Editing a nanobody against an archaeal RNA-binding protein

The target, an RNA-binding protein from Nitrososphaerota, or possibly one domain of it: MKNAGSIMHIAGSGRAIIRLKAALPEGQVLYDSKGTKVARVMELIGPVSGPMASAALLTNNTKKSAGSDVFTKDGPAGGRR

The starting nanobody: QVQLQESGGGLVQAGGSLRLSCAASGTIYGIFEMGWYRQAPGKEREFVAAIFWSESTNYADSVKGRFTISRDNAKNTVYLQMNSLKPEDTAVYYCAVEAFGRDYTGIRIYWGQGTQVTVSS

This is the structural model for those sequences.
Amino acid sequence: MKNAGSIMHIAGSGRAIIRLKAALPEGQVLYDSKGTKVARVMELIGPVSGPMASAALLTNNTKKSAGSDVFTKDGPAGGRR
Amino acid sequence: QVQLQESGGGLVQAGGSLRLSCAASGTIYGIFEMGWYRQAPGKEREFVAAIFWSESTNYADSVKGRFTISRDNAKNTVYLQMNSLKPEDTAVYYCAVEAFGRDYTGIRIYWGQGTQVTVSS
């Protein structure tokens, strides 16, 4: 798995705001360090030089996830496997 | 320094409609989400609706199809159109604005003072 960035904030809507290392496509699935699906990118935000994402949470874990790293799977097509 | 002020609350009969407005008294840099929350007596504050800067919207399940969030970029104002109101919608409604700091290193959350919505049978 490749580190894709980190969660900055859980918005009031329940969306995660994620600081990305590089832009990701809409629909990209993000994982925690244990390989569990945690979020799906809904839209990109922020400046081109510092991309961020608004992501829907895929887990019912606590909203104390701010600061946690998120990962993409190494390989093709949106982390299905 | 920055204050959010809600308006449009009041007393309405079940099945009726209200339109809430929320305006900022100053400039908020880096807004990425504006939203509405509500709190009934003896309950925790709950999410109602949000609109993201991209204009994508989220709603609580209890209000989907009845409430519509929108914004006016020129006035820096967010609205909540509430239709088909039920007694269960009775609460103090709060506006919230979430924004980045100037360098994108932090998040600020601004809250309004609240406006009472009362839905009678």

The site spans target strand residues M8, H9, A11, R15, I17, R19, E43, L44, I45, M52, S54 and A56, and loop residues G12, S13, G46 and P47. Numbering is sequential along each chain, with no antibody scheme. Every structure and outcome here is computed, and nothing has been measured. Each round edits the best design so far, called the parent.

Round 1. What happens with N58W and E98T together? In CDR2, N58 only grazes target S13 and R15, while E98 in CDR3 hydrogen-bonds to target H9 and the G12 backbone and rests against A11. Prediction: the variant ranks worse. It has no reliable pose, and the two edits cannot be judged separately.

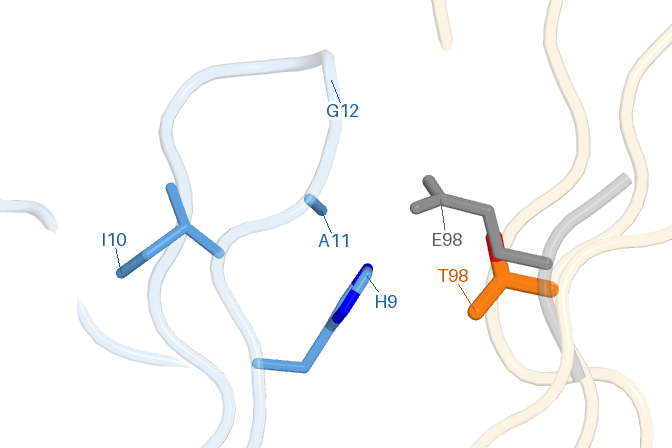
E98T near target H9, A11 and G12, with the old side chain gray, the new one orange and target residues blue. Throughout, dashed lines are the polar contacts of just the one model drawn; a bond that most other predictions lack is treated as absent in the text.

Round 2. How do E33F and F52Y fare? E33 in CDR1 hydrogen-bonds to target S13, including its backbone, and F52 in CDR2 lies against target E43 and S54. Prediction: computed binding goes down, and the placement becomes uncertain. Phenylalanine cannot make the glutamate's hydrogen bonds, though the added hydroxyl at 52 could also be responsible.

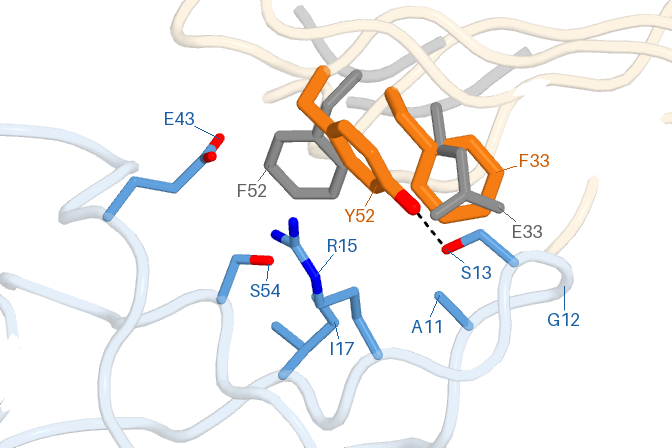
F52Y and E33F with target S13, R15, E43 and S54.

Round 3. What does I107E do, putting an acid where a CDR3 isoleucine leans on target H9? Prediction: it is inferior by the score, with no dependable pose. Glutamate can pair with histidine, but here the nonpolar contact may matter more.

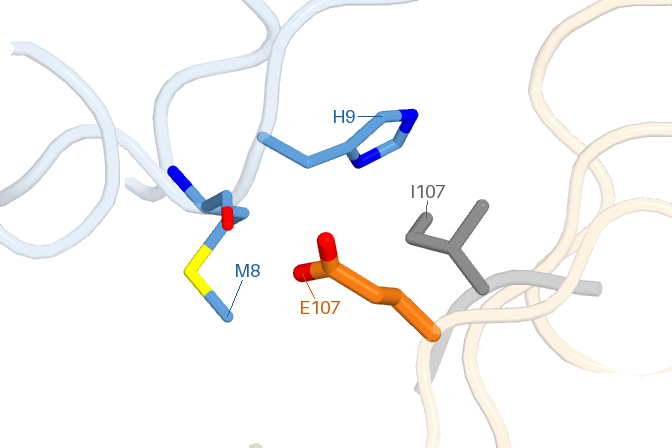
I107E beside target M8 and H9.

Round 4. And the opposite charge, I107K, in place of that same contact with target H9? Prediction: this also ranks worse and leaves the complex unsettled. Since both charges lose, the sign is probably not the issue.

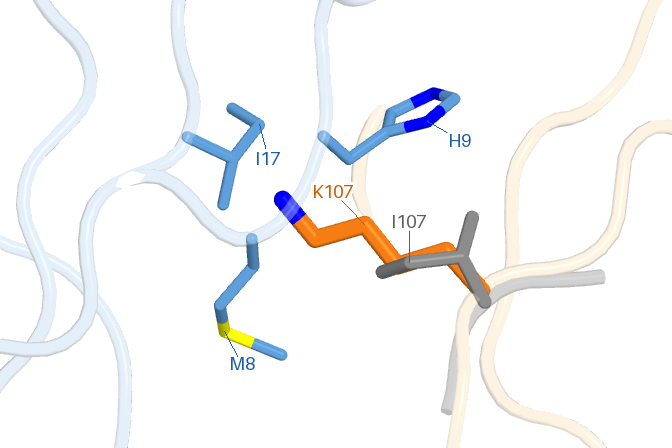
I107K, laid onto the parent's pose, with target M8, H9 and I17.

Round 5. What if the isoleucine on target H9 becomes polar but neutral, with I107N? Prediction: computed binding goes down, again without a clear binding mode. Charge alone cannot explain the pattern, which points toward the loss of a hydrophobic side chain.

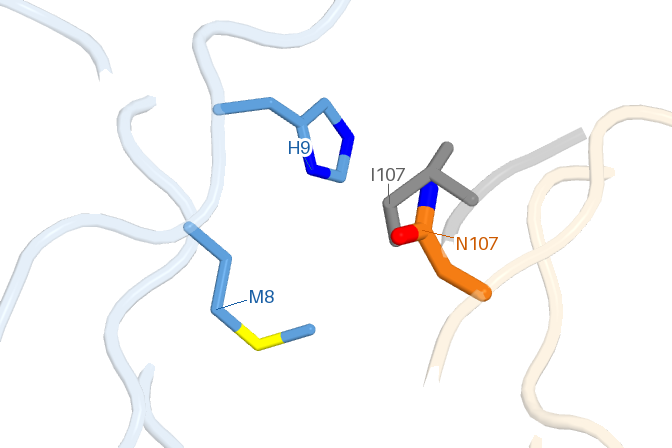
I107N next to target M8 and H9.

Round 6. What follows from F52M with F100Y? F52 meets target E43 and S54, and F100 in CDR3 sits among target M8, I17, I45 and M52. Prediction: the pair is inferior by the score and cannot be placed reliably. A hydroxyl may be unwelcome on that hydrophobic patch, but the ring at 52 disappears at the same time.

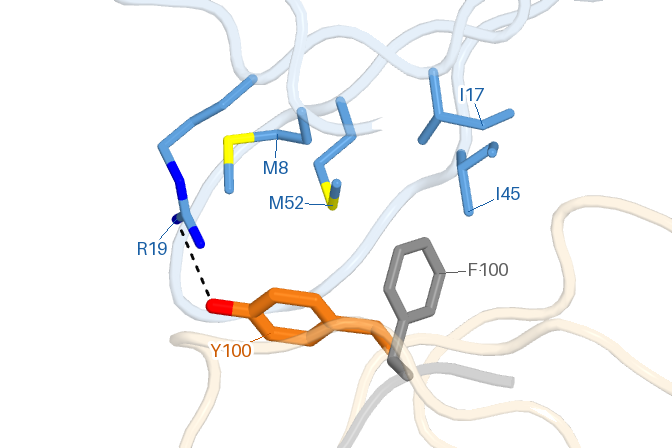
F100Y among target M8, I17, R19, I45 and M52.

Round 7. Does I109M matter, at a CDR3 position that just brushes target H9? Prediction: the rank is essentially unchanged, and the parent stays. The methionine makes no lasting target contact, although E33 now presses on target S13 and Y104 on target G46. Position 109 seems peripheral.

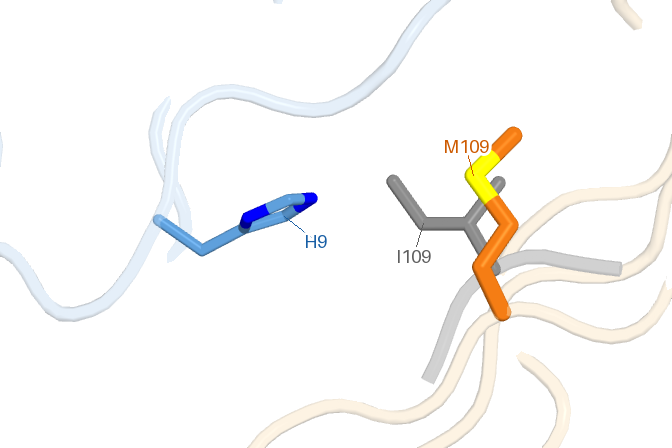
I109M near target H9.

Round 8. What about I107G, which removes the side chain resting on target H9? Prediction: it ranks worse, with no trustworthy pose. Like the acid, base and amide, glycine lacks isoleucine's branched hydrocarbon, the likeliest common cause. It may also loosen the loop.

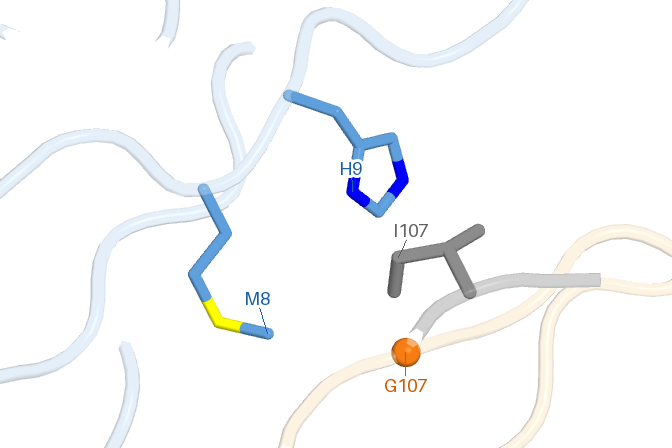
I107G with target M8 and H9.

Round 9. How does S54L behave, replacing a CDR2 serine that hydrogen-bonds to target E43? Prediction: computed binding goes up, and this becomes the parent. L54 lies against E43 and hydrogen-bonds to it through its own backbone. F52 gains contact with target S13, while E33 loses its bond to the S13 backbone and E98 lets go of target A11 and G12. Leucine plausibly covers the glutamate's nonpolar stem while the main chain supplies the polar contact.

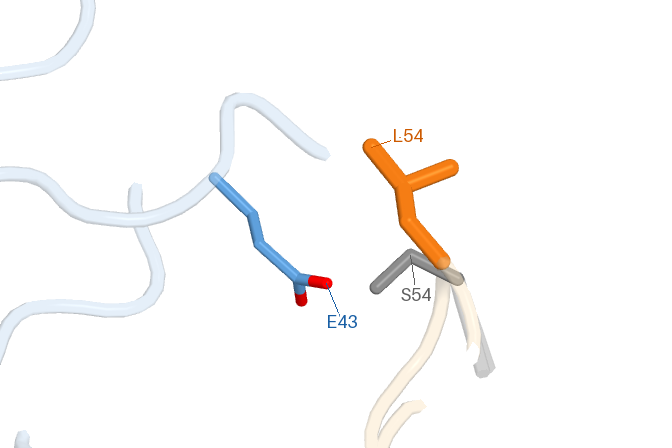
S54L beside target E43.

Round 10. What comes of shortening the acid with E98D, where E98 both touches and hydrogen-bonds to target H9? Prediction: the variant ranks worse. D98 keeps the bond but loses the close packing, and F52 leaves target S13. Holding that hydrogen bond is apparently not enough.

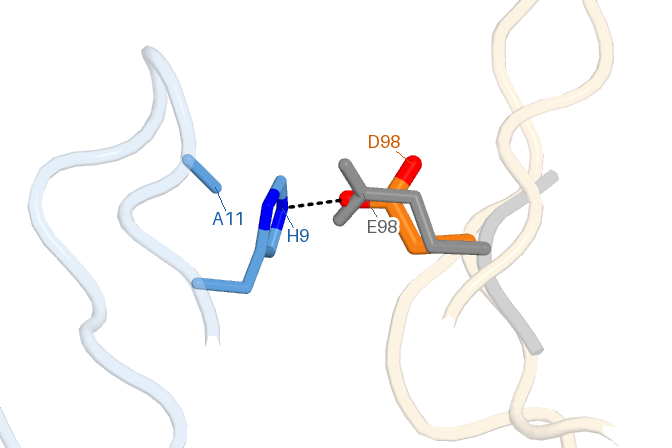
E98D with target H9 and A11.

Round 11. What is the effect of T105D, at a CDR3 threonine that skims target R19? Prediction: computed binding goes down. The aspartate likewise only skims R19 and forms no salt bridge, while E98 regains target A11 and G12. These contacts do not explain the decline.

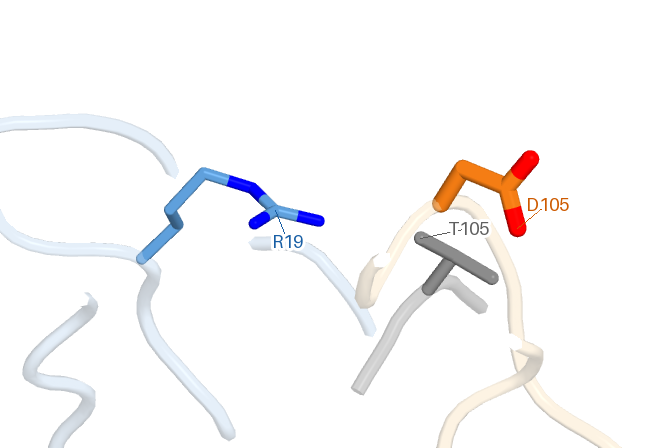
T105D near target R19.

Round 12. How does S56I compare, when this CDR2 serine has only light contact with target R15 and E43 in the parent? Prediction: it is inferior by the score. I56 settles against R15, and E33 gains contacts with target G12 and S13, but L54 loses its backbone bond to E43 and F52 leaves S13. The branched side chain may push CDR2 out of position.

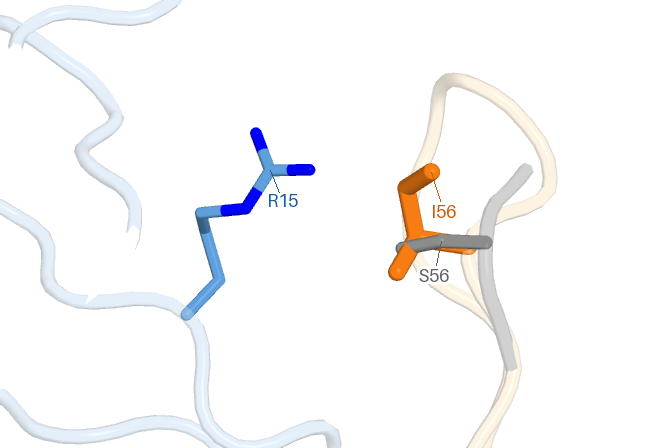
S56I beside target R15, with the old binder laid onto the new pose.

Round 13. What do E98N and I109A do together? E98 lies on target H9 and hydrogen-bonds to it, whereas I109 hardly reaches it. Prediction: the pair ranks worse. N98 only brushes target H9 and A11, and A109 has no persistent contact. Either edit could account for the drop.

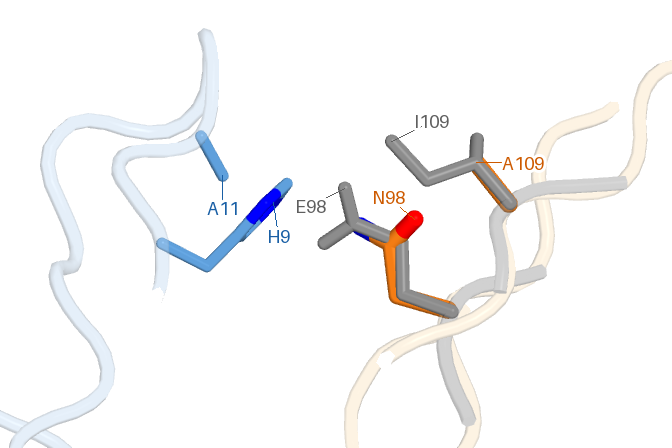
E98N and I109A with target H9 and A11.

Round 14. What happens when F52W enlarges the ring now resting on target S13 and R15? Prediction: computed binding goes down. W52 spreads over target A11, R15, I17 and S54, S56 bonds to target E43, and E98 recovers target A11 and G12. However, framework F47 loses target G12, and N58 loses its bond to the target S13 backbone. The larger ring may gain its contacts at its neighbours' expense.

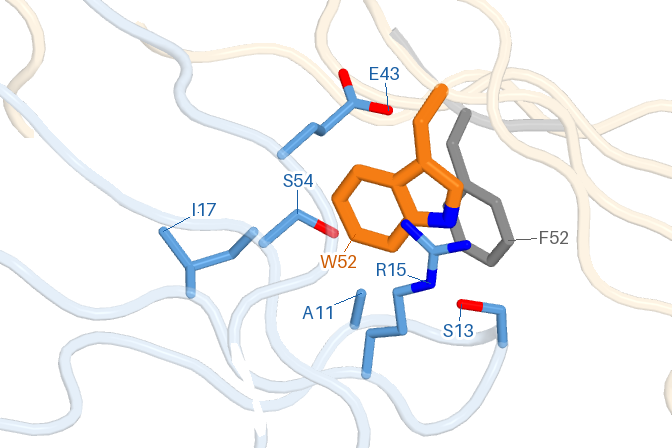
F52W with target A11, S13, R15, I17, E43 and S54.

Round 15. What does Y104G change? This CDR3 tyrosine covers target G46, P47 and M52, and its backbone hydrogen-bonds to target R19. Prediction: the variant ranks far worse, and no convincing pose remains. Glycine could still make a backbone bond, so the likely cost is the missing ring, perhaps with added loop flexibility.

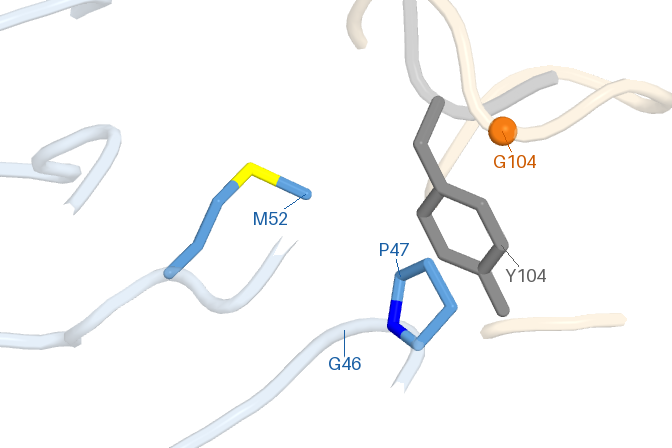
Y104G with target G46, P47 and M52.

Round 16. Where do N58E and I109T lead? N58 now hydrogen-bonds to the backbone of target S13, and I109 is at the fringe of target H9. Prediction: the pair is superior by the score, and both edits join S54L in the parent. E58 forms a salt bridge with target R15, while T109 has no stable contact. E33 regains the S13 backbone and E98 regains target A11 and G12, though F47 loses G12. The charge pair is an appealing explanation, but neither edit is tested alone.

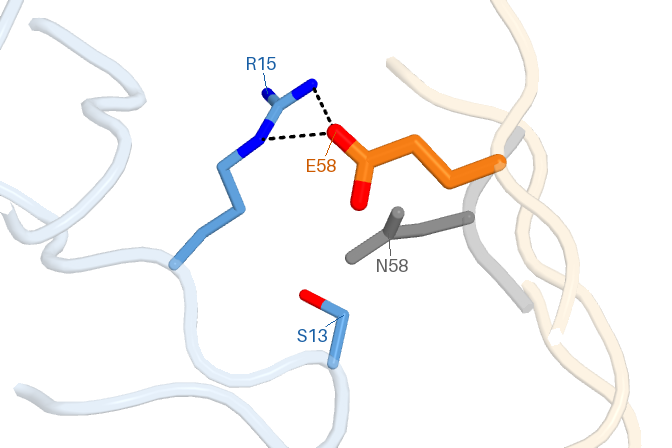
N58E with target S13 and R15.

Round 17. How does W53Y fare? W53 in CDR2 lies on target I45 and G46 and makes a backbone hydrogen bond to target E43. Prediction: computed binding stays about level, so the parent is kept. Y53 holds I45 and the backbone bond but not G46. The E58 salt bridge disappears, as do E33's bond to the target S13 backbone and E98's contact with target A11. Either ring seems adequate, and the salt bridge may not be essential.

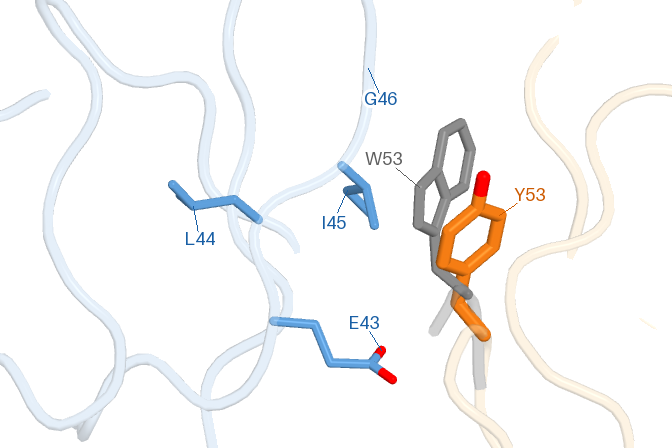
W53Y with target E43, I45 and G46.

Round 18. What about E98S, where the glutamate hydrogen-bonds to target H9 and the G12 backbone and touches A11? Prediction: it ranks better and is carried forward. S98 only grazes H9, but F47 returns to G12, the E55 backbone bonds to target E43, and S56 bonds to target R15. Meanwhile F32 loses target I45, F52 loses target S13, and E33 loses the S13 backbone. A small residue may let the nanobody reseat. Size is not a general rule, however: aspartate loses alone, and threonine and asparagine lose in paired edits, all on earlier parents.

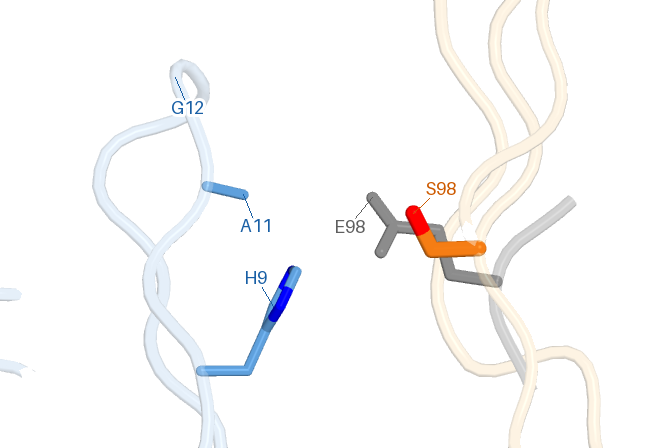
E98S with target H9, A11 and G12.

Round 19. What does F100Y do by itself, where the phenylalanine sits on target I17, I45 and M52? Prediction: computed binding goes down. Y100 keeps I45 and M52 but trades I17 for target G46. F32 shifts from target H9 to I45, F52 regains target S13, and the Y104 backbone bonds to target R19. Y37 loses its bond to the S13 backbone, and E55 its bond to target E43. The hydroxyl probably suits this nonpolar patch poorly, consistent with round 6.

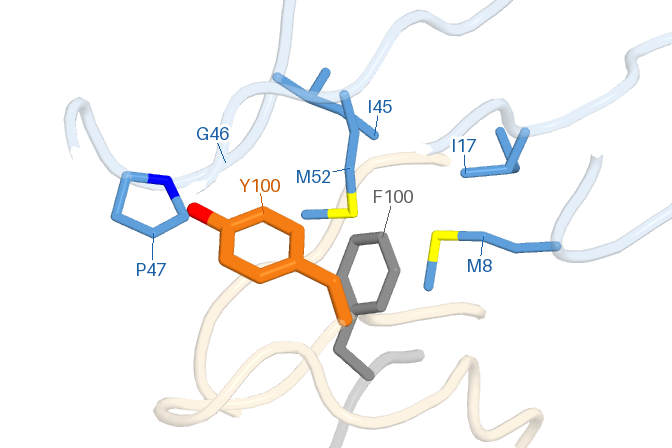
F100Y with target I17, I45, G46 and M52.

The best design comes from round 18 and carries S54L, N58E, E98S and I109T. It ranks far better than the start, and its predicted interface is moderately confident.

Its sequence: QVQLQESGGGLVQAGGSLRLSCAASGTIYGIFEMGWYRQAPGKEREFVAAIFWLESTEYADSVKGRFTISRDNAKNTVYLQMNSLKPEDTAVYYCAVSAFGRDYTGIRTYWGQGTQVTVSS

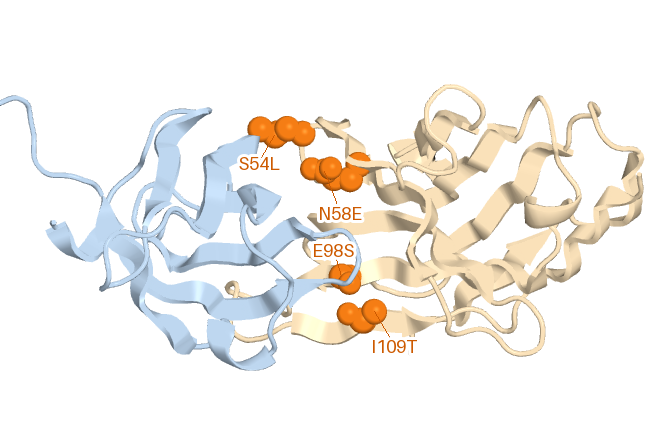
The whole final complex, with the target pale blue, the binder pale orange and the side chains that differ from the start as orange spheres.

What does this target want? The predictions favor nonpolar and aromatic side chains in CDR3: F100 on target I17, I45 and M52, Y104 on target G46, P47 and M52, and I107 on target M8 and H9. F32 adds cover over target H9 and I17, while E33, Y37 and F47 hold the target's G12–S13 loop, although these four are never edited alone.

In CDR2, the modelled backbone of residues 53 to 56 hydrogen-bonds to target E43. The predictions favor phenylalanine at 52, tryptophan or tyrosine at 53, leucine at 54 and a small serine at 56. An acid at 58 complements target R15, with its benefit seen only alongside I109T. Serine is favored at 98 in this setting, and 109 contributes little direct contact.

The predictions disfavor charged, polar or absent side chains at 107, a hydroxyl on the ring at 100, tryptophan at 52, isoleucine at 56 and aspartate at 98 or 105. The steepest computed loss comes from removing the ring at 104.